# Mutations of a minibinder against the saposin B-type domain of aspartic proteinase A2

The target was the saposin B-type domain of aspartic proteinase A2 from Arabidopsis thaliana. The site was a mostly helical surface, rich in aliphatic and aromatic side chains, with a few polar groups and adjoining loops.

Target sequence: VVSQQCKTVVDQYGQTILDLLLAETQPKKICSQIGLCAYDGTHGVSMGIESVVDKENTRSSSGLRDAGCPACEMAVVWIQSQLRQNMTQERIVNYINEICERMPSP

Starting minibinder, 87 residues: SNKDENLFIARLYTLAALNYFRQFERSGITSKAKLRSRLSDLDSIQDEFESFLDEVGADSPELQRLARSHRKIIRESKRAVRRRLSQ

Here is the predicted structure of the unmutated complex.
Amino acid sequence: VVSQQCKTVVDQYGQTILDLLLAETQPKKICSQIGLCAYDGTHGVSMGIESVVDKENTRSSSGLRDAGCPACEMAVVWIQSQLRQNMTQERIVNYINEICERMPSP
Amino acid sequence: SNKDENLFIARLYTLAALNYFRQFERSGITSKAKLRSRLSDLDSIQDEFESFLDEVGADSPELQRLARSHRKIIRESKRAVRRRLSQ
């Protein structure tokens, strides 16, 4: 289950994050555009997945969004560090997928 | 081993748990058998992350914060599943 969800996250967010890094370098903006950070700095921009930007009825899950946002921002920072070290986007995705494959093994 | 890589892996575990919960929220699962199976899966997800933390030695403040966040995600996920079970 964890390995499969890890791969889904990479498929769902990884390519989008990499595409956004071509146009934007701020981790908070990238994570807001994909709906993991709930800031208004993305006025009129993103197709933030509609289901991620819920209203008051997700109040009990608002703390979960608080956990997702920092995790996303730091993941973006890590990816930027790998790109700066001359790692290609394709190799970054492949490496992350290998990590996902190993998750049920430990 | 590599501290930056271990932090990245811990973040992947956390995002995976959050994605699993979001998929549940969007689902229309009402089968009691599937809901009970989901609770079991949430236990396994928690156990796998805790085992990872034990293996790498969760001695940094960042890993400890992620551990608390992951536990919160699992707790809230179980609460949501149990709410649907009671309907």
């Amino acid at each position: 289950v964890v390995s499969q969800q890890c791969k889904t996250v990479v498929d769902q967010y990884g390519q989008t994050i990499l595409d956004l890094l071509l146009a934007e370098t701020q981790p908070k903006k990238i994570c807001s555009q994909i709906g993991l950070c709930a800031y208004d700095g993305t006025h009129g921009v993103s197709m933030g997945i509609e289901s991620v930007v819920d209203k008051e009825n997700t109040r009990s899950s608002s703390g979960l969004r608080d956990a997702g946002c920092p995790a996303c921002e730091m993941a973006v920072v890590w990816i930027q560090s790998q790109l700066r070290q001359n790692m290609t986007q394709e190799r970054i995705v492949n490496y992350i997928n290998e990590i996902c494959e190993r998750m049920p093994s430990p | 081993s590599n501290k930056d890589e271990n932090l990245f892996i811990a973040r992947l575990y956390t995002l995976a748990a959050l994605n699993y919960f979001r998929q549940f929220e969007r689902s229309g699962i009402t089968s009691k058998a599937k809901l009970r199976s989901r609770l079991s899966d949430l236990d396994s997800i928690q156990d796998e992350f805790e085992s990872f933390l034990d293996e790498v030695g969760a001695d940094s403040p960042e890993l400890q914060r992620l551990a608390r966040s992951h536990r919160k995600i699992i707790r809230e996920s179980k609460r949501a599943v149990r709410r649907r079970l009671s309907q």

All structures and binding effects were computed rather than measured, and may be mistaken. Each mutant was made from, and compared with, the best design so far, called the incumbent. The starting design could not be placed reliably on the target, so its residues had no assignable contacts.

## 1. Y13I+L15K

In binder helix 1, an aromatic residue became aliphatic and a leucine became a charged lysine. The predicted effect was neutral: the mutant fared as poorly as the start, with no dependable binding mode.

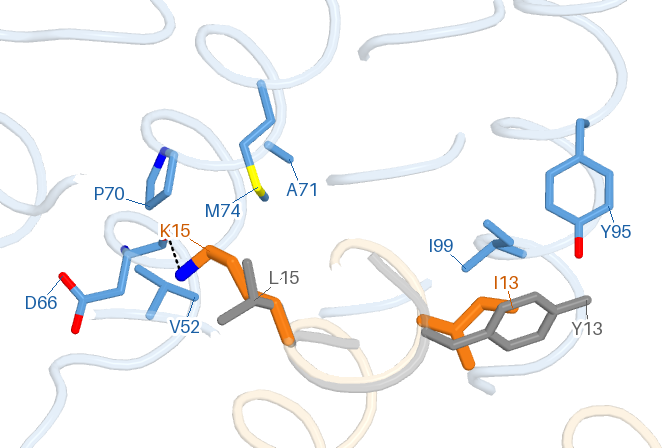
Y13I+L15K near target P70, A71, M74, Y95 and I99, with the old binder laid onto the new pose (old side chains gray, new ones orange, target residues blue). Here and below, any dashes link polar atoms that lie close in one sampled model; the text follows the consensus of the predictions, so the two can differ.

## 2. F21Q

Polar glutamine replaced the phenylalanine at position 21 of binder helix 1. By the model, binding became no more likely. The placement remained uncertain, and the start stayed the incumbent.

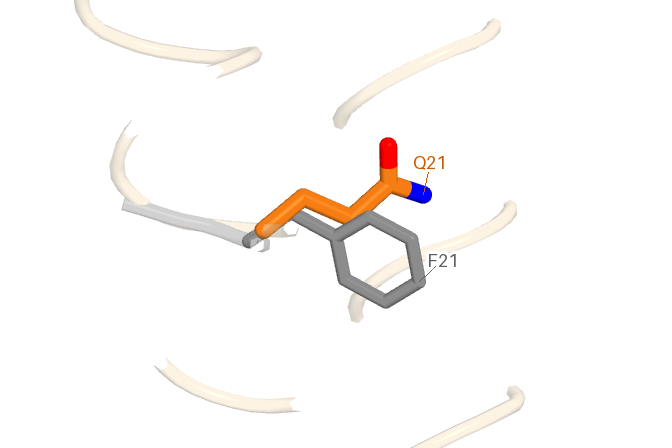
F21Q, with the old binder laid onto the new pose and no target residue close enough to draw.

## 3. E55F

A glutamate in binder helix 2 became phenylalanine. This was expected neither to help nor to hurt. The extra hydrophobic surface produced no defined interface and was not kept.

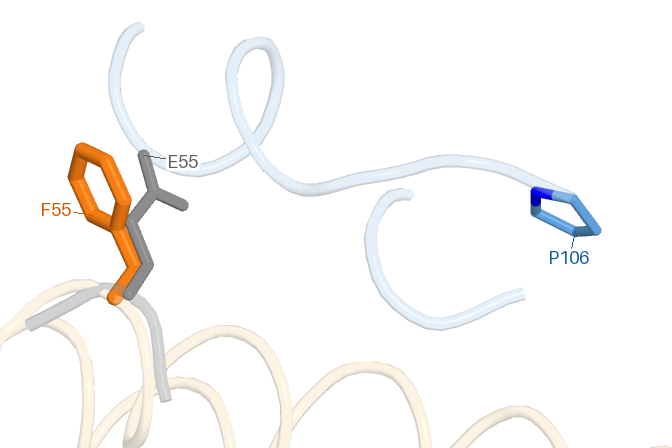
E55F beside target P106.

## 4. R22S

The long, cationic R22 of binder helix 1 was shortened to serine. Predicted binding stayed equally poor, with no reliable contacts to interpret.

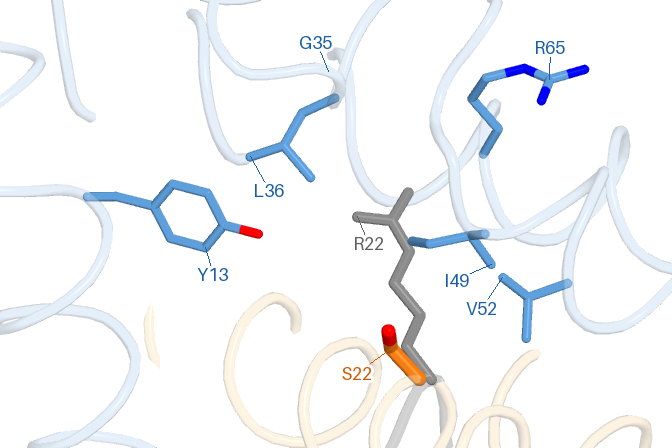
R22S near target Y13, G35 and L36.

## 5. F8W+L15Y

Two hydrophobic residues of binder helix 1 became larger aromatics. The pair offered no predicted advantage over the start, and the added bulk left the binder's position unresolved.

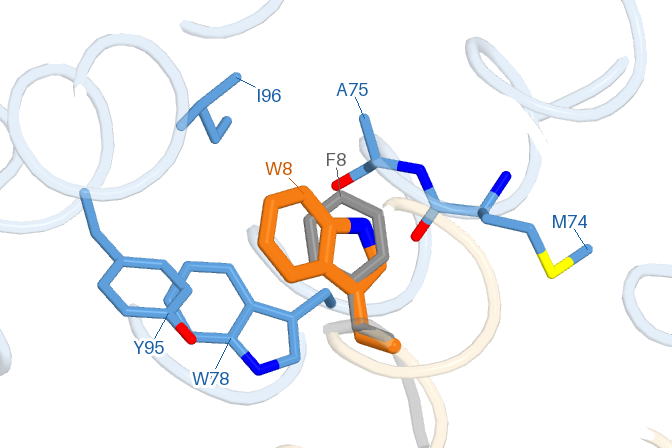
F8W near target A75, W78, Y95 and I96, with the old binder laid onto the new pose.

## 6. D4I+Y20S

Binder helix 1 exchanged an aspartate for isoleucine and a tyrosine for serine. The predicted effect was again neutral. No credible complex emerged, and neither mutation was retained.

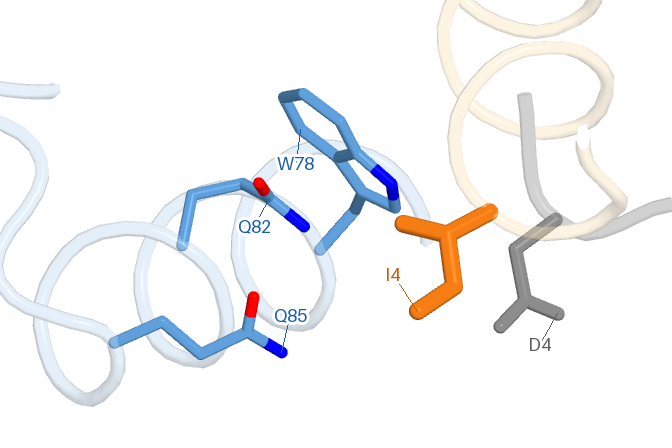
D4I near target W78, Q82 and Q85.

## 7. F8H+R22Y

In binder helix 1, the more polar histidine replaced F8 and tyrosine replaced R22. By the model, the mutant was as unlikely to bind as the start, and its orientation was just as doubtful.

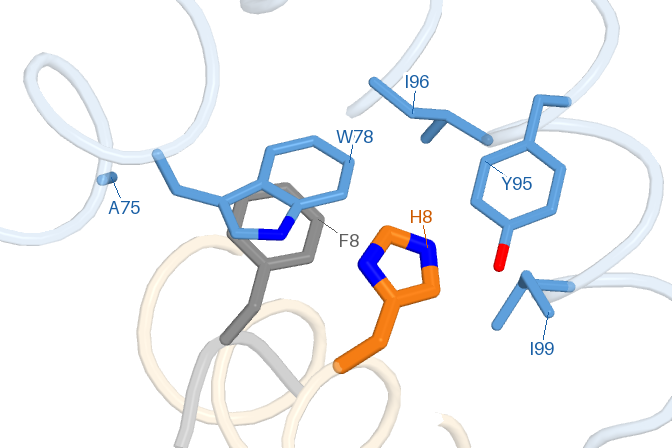
F8H near target A75, W78, Y95, I96 and I99.

## 8. I45M

I45 in binder helix 2, which had no assignable partner, became methionine. This was predicted to be slightly advantageous, and the mutant became the incumbent. The binder now adopted a defined position, with M45 against target V1 and V2. A longer, flexible side chain may have reached these valines more easily than branched isoleucine.

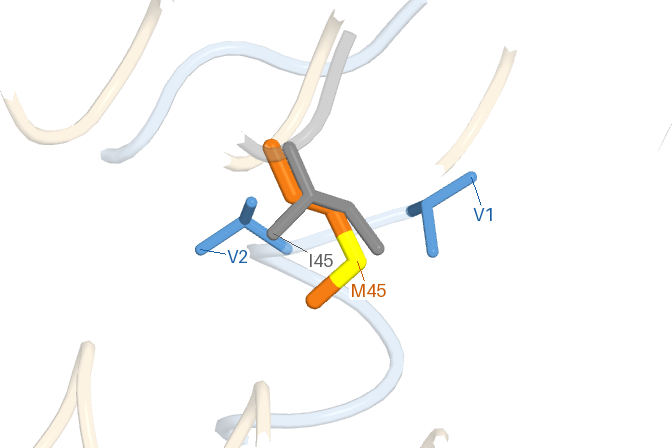
I45M beside target V1 and V2.

## 9. R22K

Binder R22, which grazed target Y13 and L36 in the incumbent, became lysine. The mutation was predicted to be tolerated, without benefit, and was not kept. Although the charge was conserved, the placement became uncertain again, suggesting that the incumbent's binding mode was marginal.

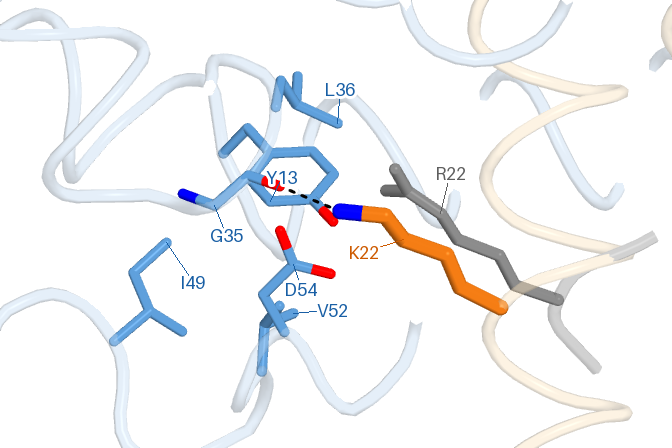
R22K near target Y13, G35, L36 and D54.

## 10. D4M+R22Y

Binder D4, in slight contact with target W78, became methionine, while R22, at the edge of target Y13 and L36, became tyrosine. Little change in binding was expected, and the incumbent stood. Both new side chains could in principle pack against aromatics, but the complex was too uncertain to show this.

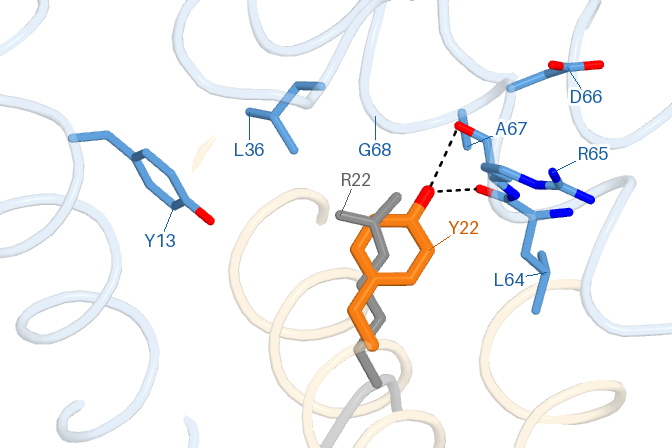
R22Y near target Y13, L36, L64 and A67.

## 11. K72A

K72 in binder helix 3, which lay against target G63, was cut back to alanine. The predicted effect was strongly positive, and K72A joined I45M in the incumbent. A72 made no persistent target contact, so the gain probably came from removing an obstacle. Lysine may have crowded the target backbone or held a charge where it was poorly solvated.

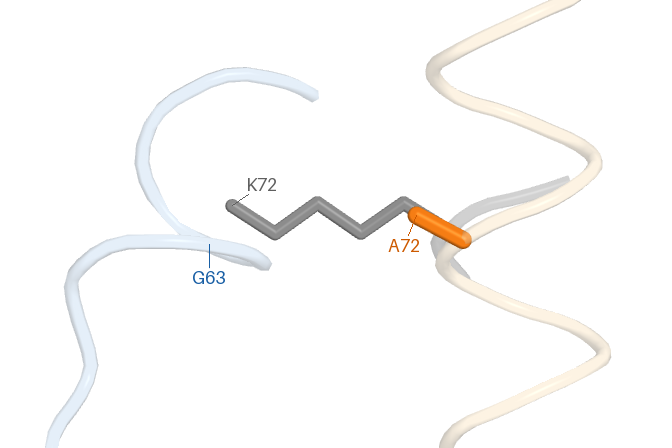
K72A beside target G63.

## 12. E5I+Q23S

In binder helix 1, isoleucine replaced E5, which hydrogen-bonded to target Y95, and serine replaced Q23, which hydrogen-bonded to target Q5. The pair was predicted to be severely damaging and was discarded. The binder no longer had a reliable placement. Isoleucine's side chain cannot hydrogen-bond and serine may have been too short to do so, but their separate effects were not resolved.

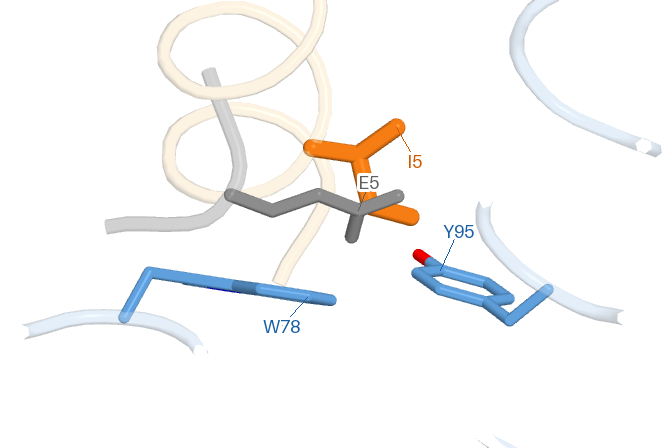
E5I near target W78 and Y95.

## 13. E25R

E25 in binder helix 1, which had no lasting target contact, became arginine. By the model, this mutant was far less likely to bind, and the incumbent was retained. The defined binding mode disappeared, which direct contacts did not explain. Reversing the charge may have disturbed electrostatics within the binder or between the proteins.

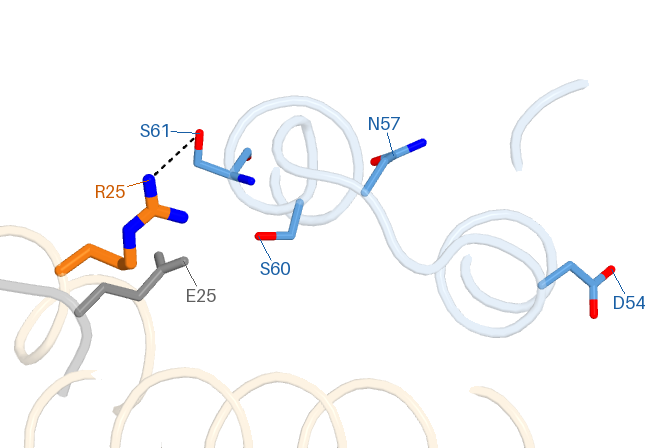
E25R near target D54, N57, S60 and S61.

## 14. R11A+F21L

Two residues of binder helix 1 were made smaller: R11, which rested on target A71, M74 and A75, and F21, which rested on target L64. The pair was expected to help greatly and was carried forward.

A11 contacted only target A71, and L21 merely brushed target L64. Elsewhere, binder L15, E62 and R65 gained packing against target V9, M74 and P70, respectively. Removing a bulky, charged arginine from a nonpolar patch plausibly let the helices settle together, although neither mutation was tested alone.

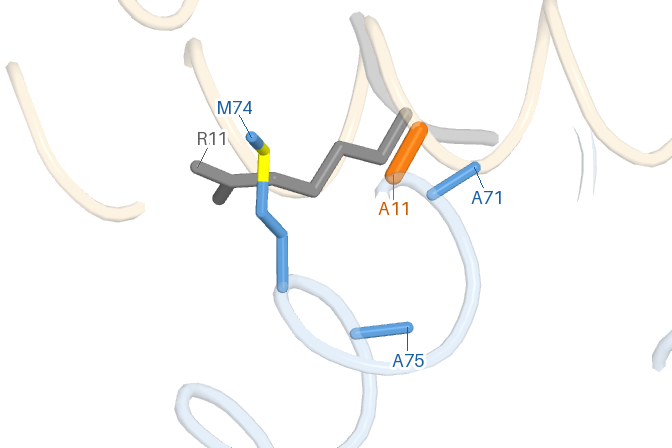
R11A beside target A71, M74 and A75.

## 15. S51A

S51 in binder helix 2, without a consistent target partner, became alanine. This was predicted to be tolerated but did not displace the incumbent. A51 likewise stayed off the target. Binder R22 gained a hydrogen bond to target S61 and binder L66 met target P70, while binder S69 and I73 lost contact with target A67 and L64, respectively. These shifts may have offset each other.

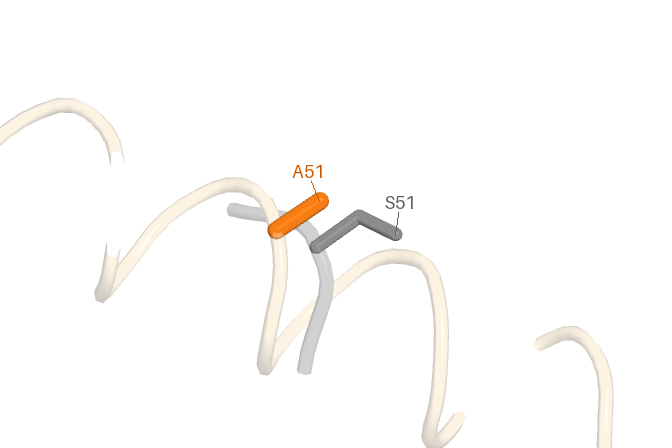
S51A, with no target residue close enough to draw.

## 16. L15I+E76S

Binder L15 in helix 1, packed against target V9 and A71, became isoleucine, and binder E76 in helix 3, against target L64, became serine. The predicted effect was negligible, and neither was kept.

Both new residues retained the old partners, which probably explained the tolerance. Binder N19 switched its hydrogen bond from target Q5 to Q12, binder R22 bonded to the backbone of target G35, and binder E48 met target V2. In exchange, binder Q23 lost its bond to target Q5, and binder I73 left target L64.

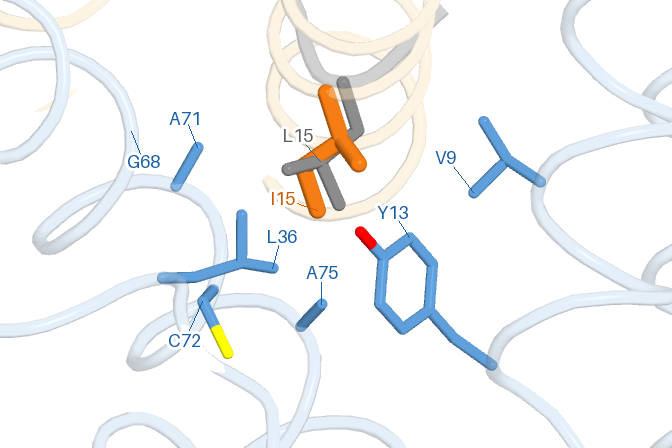
L15I near target V9, Y13, L36 and A71.

## 17. E48S

E48 in binder helix 2, which leaned on target P104, became serine. By the model, binding was about as likely as before, and the incumbent remained. S48 hydrogen-bonded to the backbone of target P104, and binder D47 gained contact with target P106. This loop apparently accepted either packing or a short polar contact.

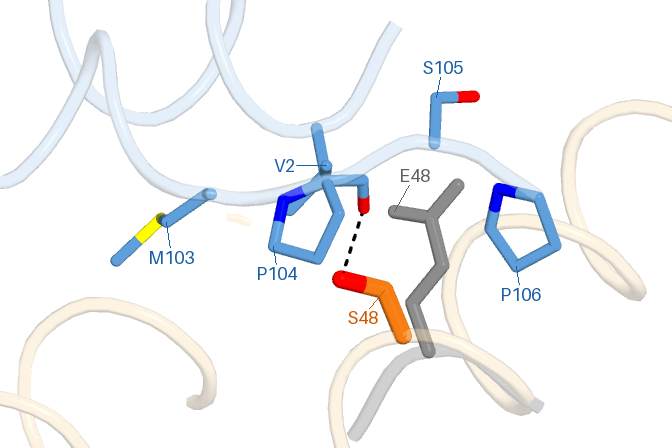
E48S near target V2, M103, P104 and P106.

## Final design and target preferences

The best design overall was mutant 14, carrying R11A+F21L+I45M+K72A. By the model, it was far more likely to bind than the start and had a well-defined interface.

Final sequence: SNKDENLFIAALYTLAALNYLRQFERSGITSKAKLRSRLSDLDSMQDEFESFLDEVGADSPELQRLARSHRAIIRESKRAVRRRLSQ

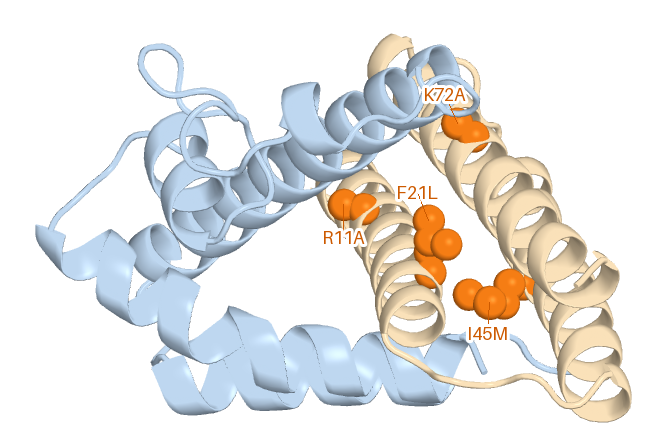
The final complex, with the target pale blue, the binder pale orange and side chains differing from the start as orange spheres.

The predictions favored a hydrophobic face on binder helix 1. Binder F8 lay against target A75, W78, I96 and I99, binder L12 against target C6, I96 and M103, and binder Y13 against target V2 and M103. Binder position 15 accepted leucine or isoleucine against target V9 and A71. On the flanks, a flexible methionine at binder position 45 suited target V1 and V2, while binder L66 and I73 covered target L64, A67, A71 and M74. Hydrogen bonds ringed this core, from binder E5 to target Y95, binder N19 and Q23 to target Q5, and binder R22 to target Y13. Several of these positions were varied only in poorly placed designs, so their neutral results did not show them to be dispensable.

The predictions also favored small, uncharged side chains where the target came close: alanine at binder position 72, and alanine at 11 together with leucine at 21. Binder positions 48, 51 and 76 were permissive for the substitutions tried. The features to avoid appeared to be long cationic side chains facing target G63 or the patch around target A71, arginine in place of binder E25, and the joint loss of the hydrogen-bonding side chains of binder E5 and Q23.